The target is the aminopeptidase P family N-terminal domain-containing protein from Gemmiger.

Target sequence: MTTNEKISALRAAAKANGGDGVLIMTSDPHCSEYLPEHYNALTWFSGFTGENATLVVTQTGSALWCDGRFYVQGDKQLAGTEIECMHAGSAGVPTVAEYLTAHFAAGETLLLDGSCVPAAVANDYAAALKKSGAALKSLNVYDAVWEGNAARP

Starting minibinder: MRLYSIRRLRRMPVDEAKEYLYYYFQALEEAEERGEELEFEDDDDDDDEEEYRETLEEYYYYFYYMN

Computed backbone of the complex, before any changes:
């Protein structure tokens, strides 16, 4: 599957499960007896191999945030894909929370795996979504899309 | 029930934190009825009781919108 096909599959998986978008973090440990320890969901869906990243997929767009260590790598690895490379901390670049407020509308729902997202992070994102009348739900819809679907470690 | 620090709560998976908050507010109500105080699991924790409760109430409010 190409990167853009994988992103389209995430949109479809979200809709099939009552949601409108998906958030995946690099710190999400999809380690399992079936997968190499350096391979994770964010890398599989985006092609980005750096650390400390967040991927957000909406029905109309997709974006990946990387920190300054990875700006050049992110630009290169995401080039030619639909995913916008967000240089986190740079002037004029929205934070993940700001992007969520701007890109989720009233009645929409963002899906993420709450077994893999820290509570403080989820609190910030739920607050951002509430500003536009949207909601957050803990449901992993992307493991079923990911080839070689893995049990948790 | 023993309490996790705010620092620990912030870093734990949100699904686990949501379950913890549910039991925290039940335990708090029961302790108040008996005139008792809840104890922190880790003695190194210096969280202020009022700050702790306010933080957990905020998390409970937002996590209420999660399924």

Nothing here is measured: the structures are computed, and each effect on binding reflects how a prediction model judges the interface.

The first design makes L9K+Y59F, and predicted binding is greatly reduced. In the starting binder, Leu9 grazes target Ala119, while Tyr59 in helix 3 rests against target Ala119 and Asn123. A new charge near a nonpolar contact or the missing hydroxyl could be responsible, but the variant cannot be placed reliably on the target. The starting design remains the running best.

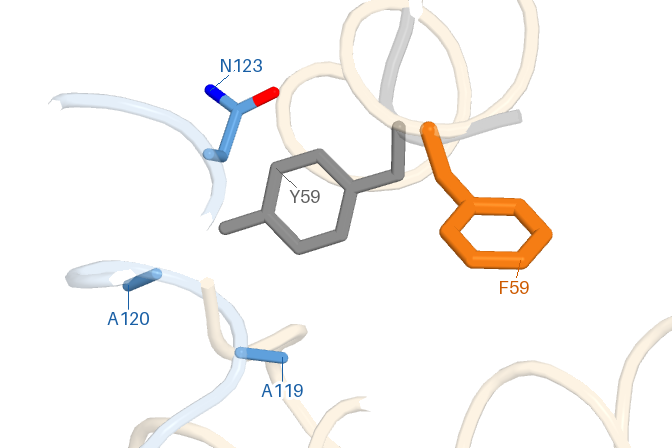
Y59F is overlaid on the earlier pose, with the old side chain gray, the new one orange, and target Ala119, Ala120 and Asn123 blue. Here and below, any dashes link polar atoms that lie close in one sampled model; the text follows the consensus of the predictions, so the two can differ.

With M12F+Y61Q, predicted binding is reduced. Binder loop residue 12 keeps its backbone hydrogen bond to target Ala119, but Gln61 gives up the tyrosine's contact with target Lys130. Binder Glu58, Tyr59 and Tyr62 also lose contacts, suggesting that helix 3 sits less snugly.

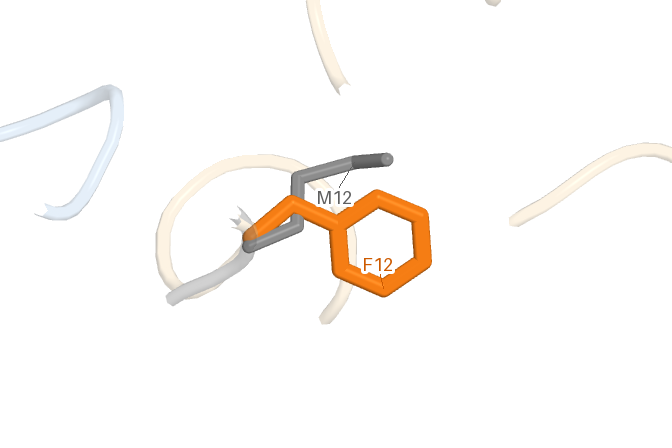
M12F is shown with no target residue near enough to draw.

P13T+E58F sharply reduces predicted binding. It replaces the binder's loop proline, which lies against target Ser115, and the helix 3 glutamate that hydrogen-bonds to target Asn123. Threonine may loosen the loop, and a phenylalanine side chain cannot make that bond, but no dependable pose emerges to check either idea.

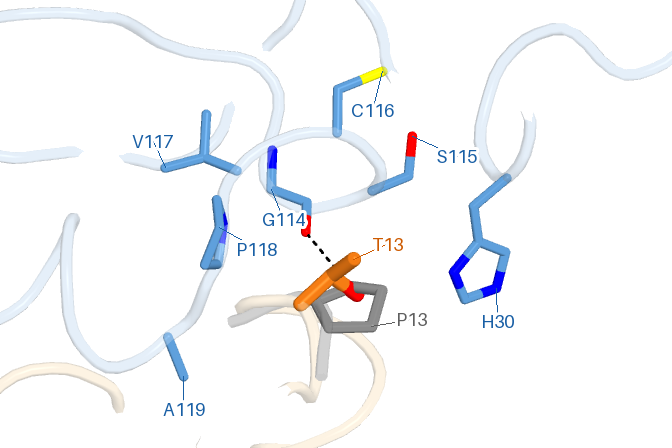
P13T appears with target His30 and Gly114 through Ala119.

For P13Y+V14L, predicted binding is greatly reduced. Binder Tyr13 reaches further than proline, hydrogen-bonding to target Asp28 and touching Cys31 and Ser115 through Pro118. However, binder Leu14 loses the valine's packing against target Ala119, and binder Arg10 loses its backbone bond to that alanine. The added bulk may displace a close fit that matters more than the new contacts.

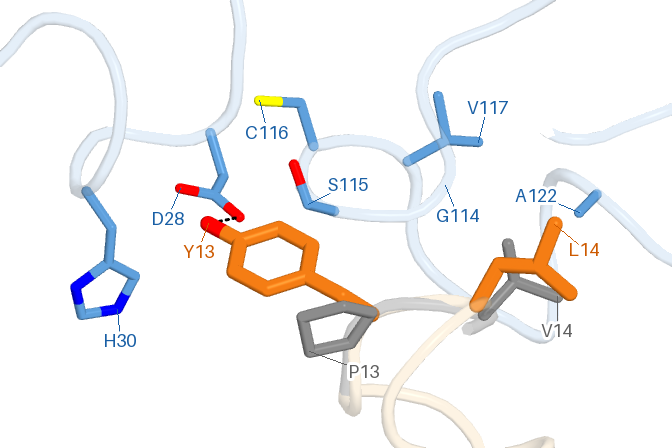
P13Y+V14L is drawn with target residues including Asp28, Gly114, Ser115, Val117 and Ala122.

Y62A+F63Y reduces predicted binding. Binder Tyr62 covers Ala126, Ala127 and Lys130 on a target helix, whereas alanine only brushes target Asn123. Binder Tyr63 keeps the phenylalanine's contact with target Asn123 but leaves Ala119 and Ala122, whose methyl groups probably suit a ring without a hydroxyl.

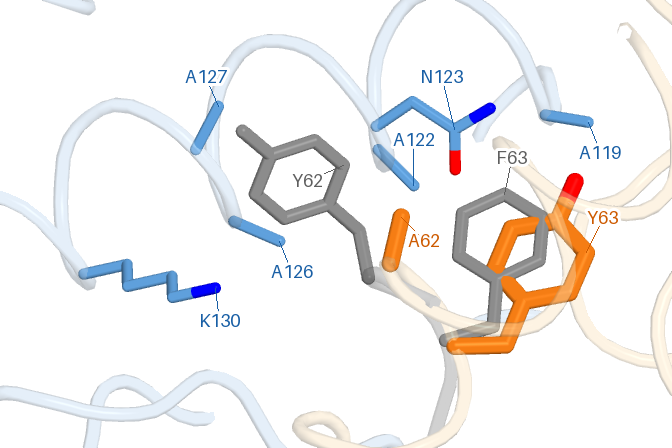
Y62A+F63Y faces target Ala119, Ala122, Asn123, Ala126, Ala127 and Lys130.

The next design carries D15L+Y62T, and predicted binding is improved. In helix 2, binder Asp15 hydrogen-bonds to target Ser115 and Ser138 but lies near the like charge of target Asp113. Leucine trades those bonds for packing against Ser138, keeps the backbone bond to target Gly114, and presumably relieves the repulsion. Binder Thr62 offers a short polar side chain that hydrogen-bonds to target Asn123, and binder Met66 gains a backbone bond to target Ser138. The contacts with target Lys130 disappear, so they seem dispensable. Neither mutation can be credited alone, and both carry forward in the running best.

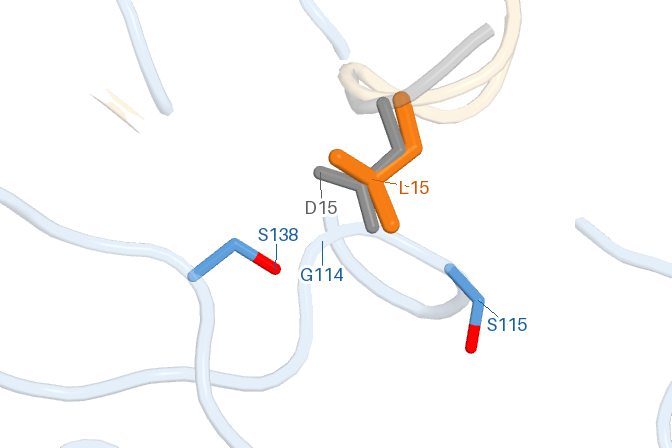
D15L sits beside target Gly114, Ser115 and Ser138.

L9Q+F63Y leaves predicted binding greatly reduced. Both mutations add polarity near target Ala119, which binder Leu9 skims and Phe63 covers. That may be unfavorable, but the modelled placement is too uncertain to show new contacts.

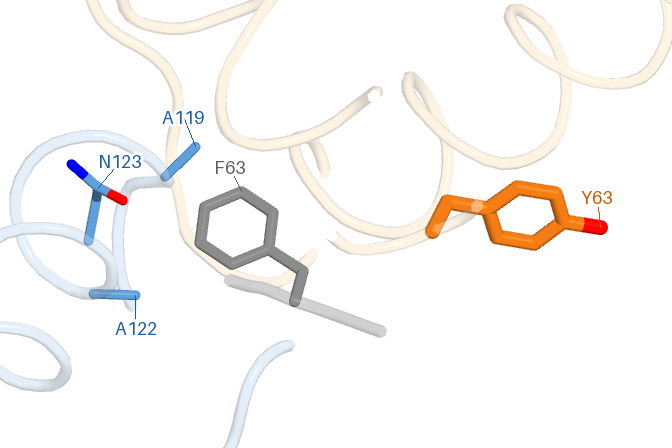
F63Y is superimposed on the earlier pose near target Ala119, Ala122 and Asn123.

With A17V+M66I, predicted binding is improved. In helix 2, binder Val17 packs against target Ala119, which alanine hardly reaches. In the binder's tail, Ile66 retains packing with target Leu136 and Lys137 and the backbone bond to Ser138, while the backbone of binder Tyr65 gains a hydrogen bond to target Lys137. Valine plausibly fills a small gap, and beta-branched isoleucine may favor an extended tail along the target strand. Both mutations join the running best.

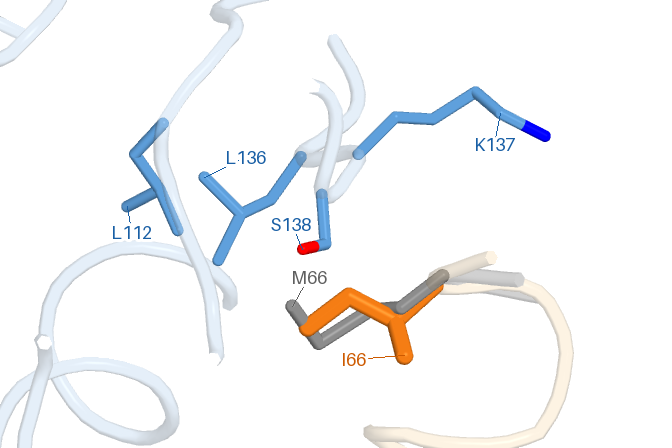
M66I is shown with target Leu112, Leu136, Lys137 and Ser138.

L9F+R10Q reduces predicted binding. In helix 1, binder Phe9 makes as little contact as leucine, and Gln10 preserves the arginine's backbone bonds to target Ala119 and Ala120. Elsewhere, binder Ile66 slips off target Leu136, but the contacts at the mutated positions do not explain the result.

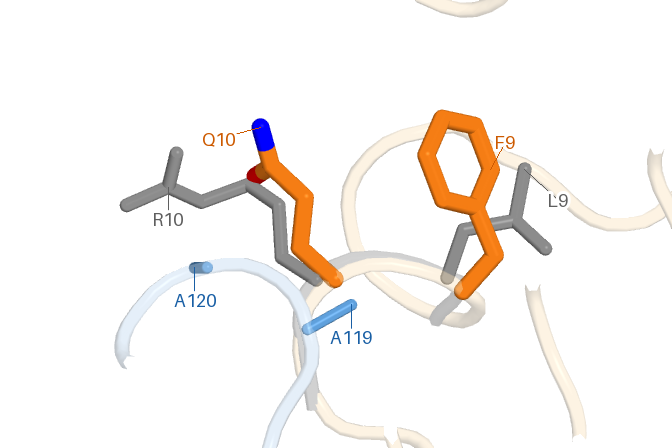
L9F+R10Q lies near target Ala119 and Ala120.

Under I6M+R10Q, predicted binding is essentially unchanged. Binder residue 6 has no lasting target contact in either form, and Gln10 again holds the backbone bonds. Glutamine thus looks tolerable, which makes L9F the likelier cause of the previous loss. The running best keeps Ile6 and Arg10.

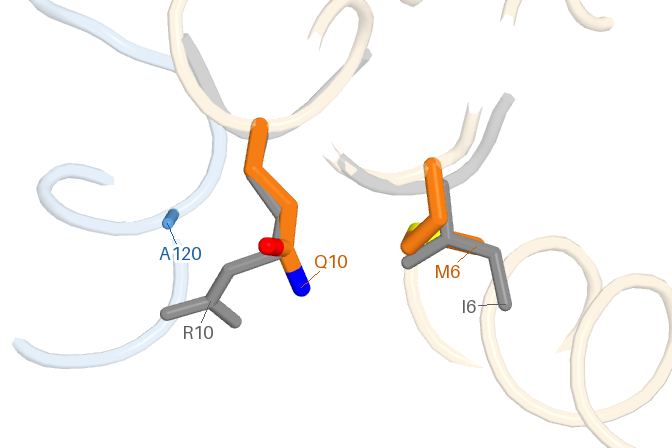
I6M+R10Q is drawn with target Ala120.

L21I+I66M gives reduced predicted binding. Neither side chain at binder position 21 steadily touches the target. With methionine back at 66, packing shifts from target Lys137 to Ser138, and binder Tyr65 loses its bond to Lys137. This supports a role for Ile66, although L21I could also disturb the binder's own fold.

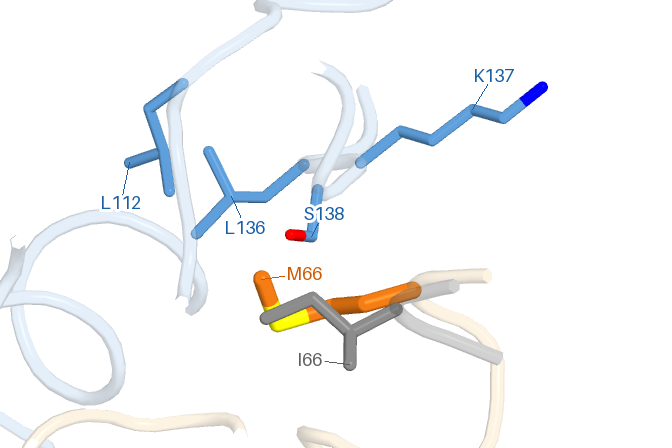
I66M appears beside target Leu112, Leu136, Lys137 and Ser138.

For R10Q+Y64F, predicted binding is reduced. Binder residue 10 keeps its contacts, and residue 64 has no stable ones before or after. Yet the tail loses its hydrogen bonds to target Lys137 and Ser138. Since R10Q seems tolerated alongside I6M, binder Tyr64 may help position the tail indirectly.

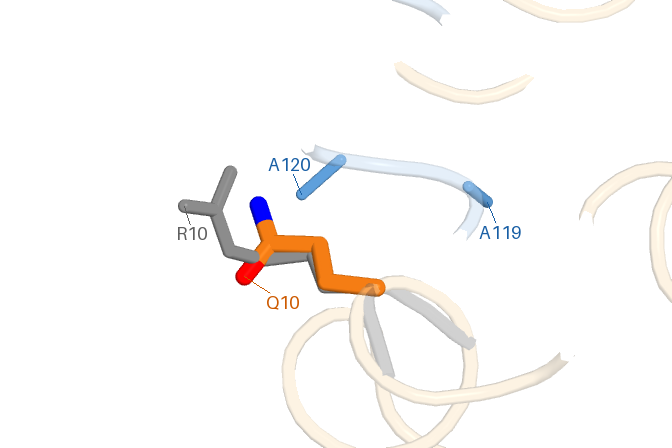
R10Q sits next to target Ala119 and Ala120.

L15V+F63Y strongly reduces predicted binding. The shorter binder Val15 stays on target Gly114 but touches Ser115 in place of Ser138. Binder Tyr63 hydrogen-bonds to the backbone of target Ala119 while leaving Ala122, and the tail lets go of target Lys137. The new bond apparently does not make up for these losses.

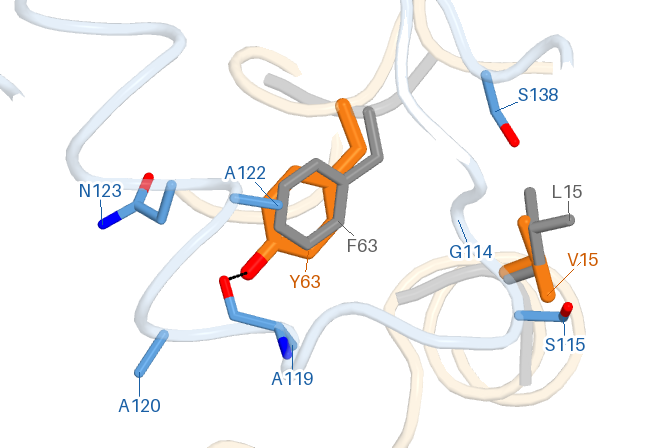
L15V+F63Y is shown among target residues including Gly114, Ser115, Ala119, Ala122 and Ser138.

The design with R10M+E58D has reduced predicted binding. Binder Met10 keeps the backbone bonds and adds packing against target Ala119. Binder Asp58, a carbon shorter than glutamate, no longer bonds to target Asn123, and binder Thr62 loses its hold there too. Insufficient reach at 58 is a plausible cause, though it is not tested alone.

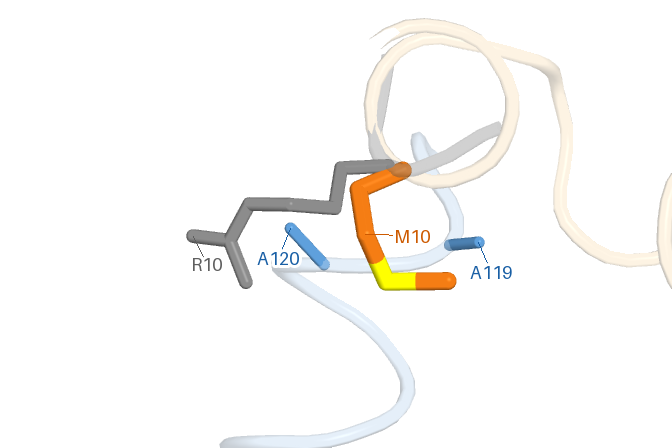
R10M is pictured with target Ala119 and Ala120.

With R11L+V17L, predicted binding is greatly reduced. Binder residue 11 only skims target Pro118 either way. Binder Leu17 still meets target Ala119, but binder Val14 comes away from Ala119 and Ala122. Leucine may overfill the space that valine fits, although losing the arginine could also matter.

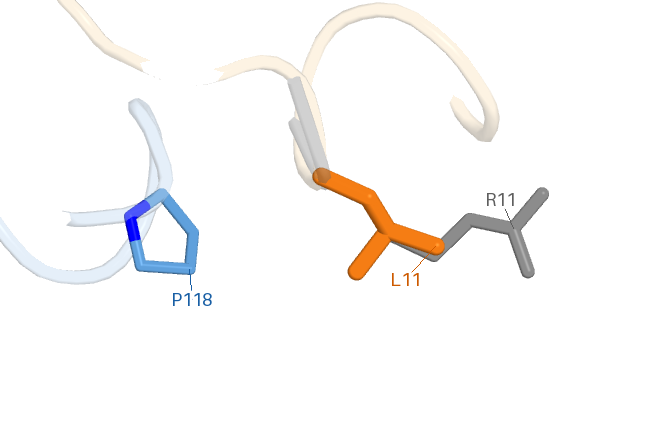
R11L is drawn beside target Pro118.

P13L+I66T sharply reduces predicted binding. Binder Leu13, like the earlier tyrosine, spreads toward target Asp28, and again binder Arg10 and Val14 lose contacts with target Ala119. The repetition suggests that bulk at 13 pries this segment out of position. Binder Thr66 hydrogen-bonds to the backbone of target Leu136 but lacks the isoleucine's packing and its bond to target Ser138.

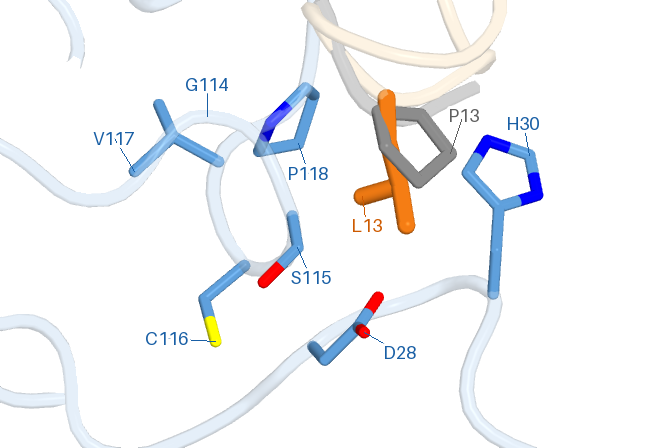
P13L appears with target Asp28, His30 and Gly114 through Pro118.

For L15T+F63Y, predicted binding is heavily reduced. Binder Thr15 lacks the leucine's packing against target Ser138. Binder Tyr63 hydrogen-bonds to target Ala119 and Asn123 but again misses Ala122, while binder Glu58 and Thr62 lose their own bonds to Asn123. The hydroxyl may be rearranging a polar network that is already well satisfied.

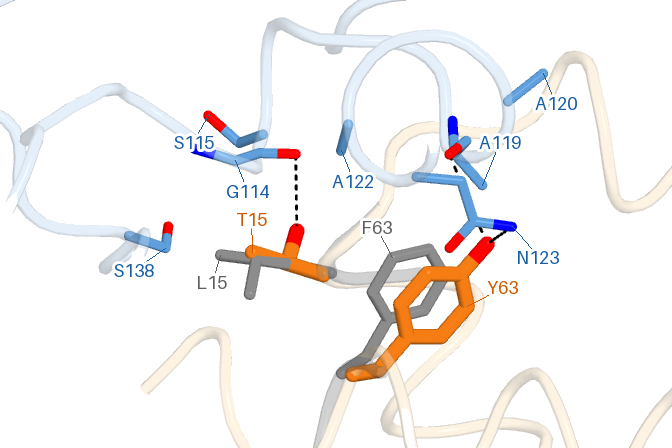
L15T+F63Y faces target residues including Gly114, Ala119, Ala122, Asn123 and Ser138.

F63W+N67Q greatly reduces predicted binding. At the binder's end, Gln67 rests on target Lys137, where asparagine only brushes Ser138. Binder Trp63 bonds to target Asn123 but loses Ala122, and binder Glu58, Tyr59 and Thr62 all lose interactions with Asn123. As with tyrosine, a larger ring bearing a polar group seems to fit poorly.

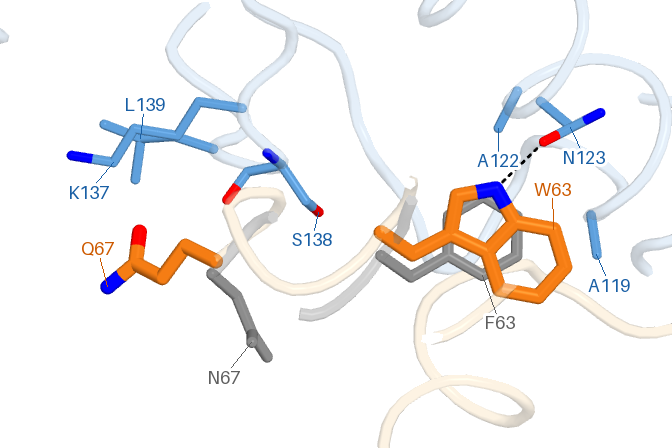
F63W+N67Q is shown with target Ala119, Ala122, Asn123 and Lys137 through Leu139.

With R10F+I66Q, predicted binding is strongly reduced. Binder Phe10 keeps the backbone bond to target Ala120 but loses the one to Ala119. Polar Gln66 in the tail scarcely reaches target Ala135 and Leu136, giving up the isoleucine's hold on the strand. Contacts are lost at both sites, so either mutation could be responsible.

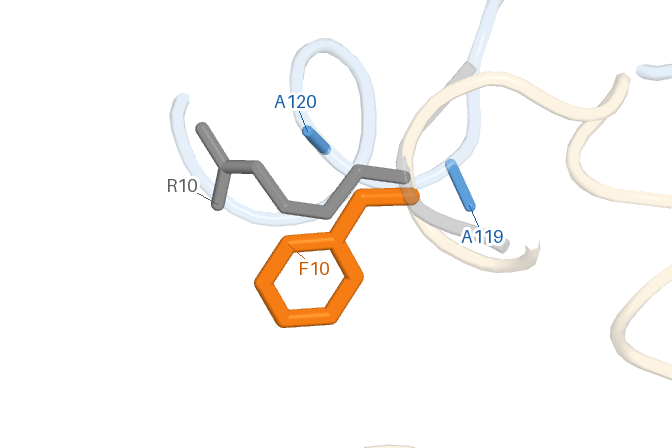
R10F lies alongside target Ala119 and Ala120.

The best design overall is D15L+A17V+Y62T+M66I, with a confidently modelled interface and predicted binding greatly improved over the start.

Final sequence: MRLYSIRRLRRMPVLEVKEYLYYYFQALEEAEERGEELEFEDDDDDDDEEEYRETLEEYYYTFYYIN

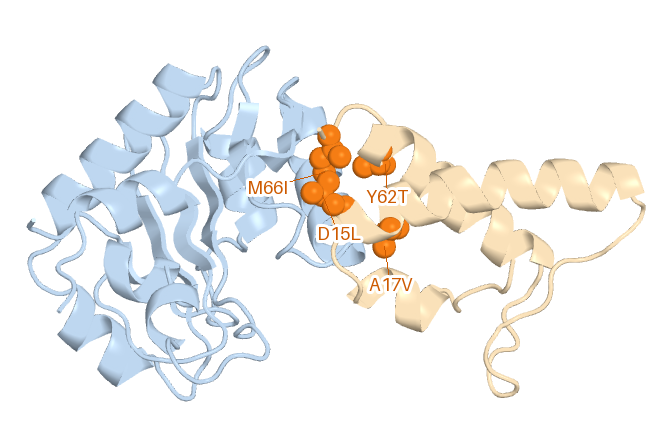
The whole final complex shows the target in pale blue, the binder in pale orange and the side chains changed from the start as orange spheres.

The predictions favor a binder whose backbone at positions 10, 12, 14 and 15 hydrogen-bonds to the target backbone between Gly114 and Ala120. Compact nonpolar side chains, as in binder Pro13, Val14 and Val17, appear to preserve that fit. At binder position 15 they favor leucine, which reaches target Ser138 without putting a negative charge near Asp113. In helix 3 they favor Phe63 against target Ala119 and Ala122, with binder Tyr59 packing alongside and Glu58 and Thr62 hydrogen-bonding to target Asn123. In the tail they favor branched, hydrophobic Ile66 along target Leu136 through Ser138.

Because the mutations come in pairs, these preferences are inferences. They argue against bulkier residues at binder positions 13, 14 and 17, a shorter acid at 58, tyrosine or tryptophan at 63, and polar side chains at 66. They also suggest caution with binder Leu9 and Tyr64, despite how little these touch the target. Extra contacts are generally not expected to help when they cost the close fit around target Ala119 and Ala122.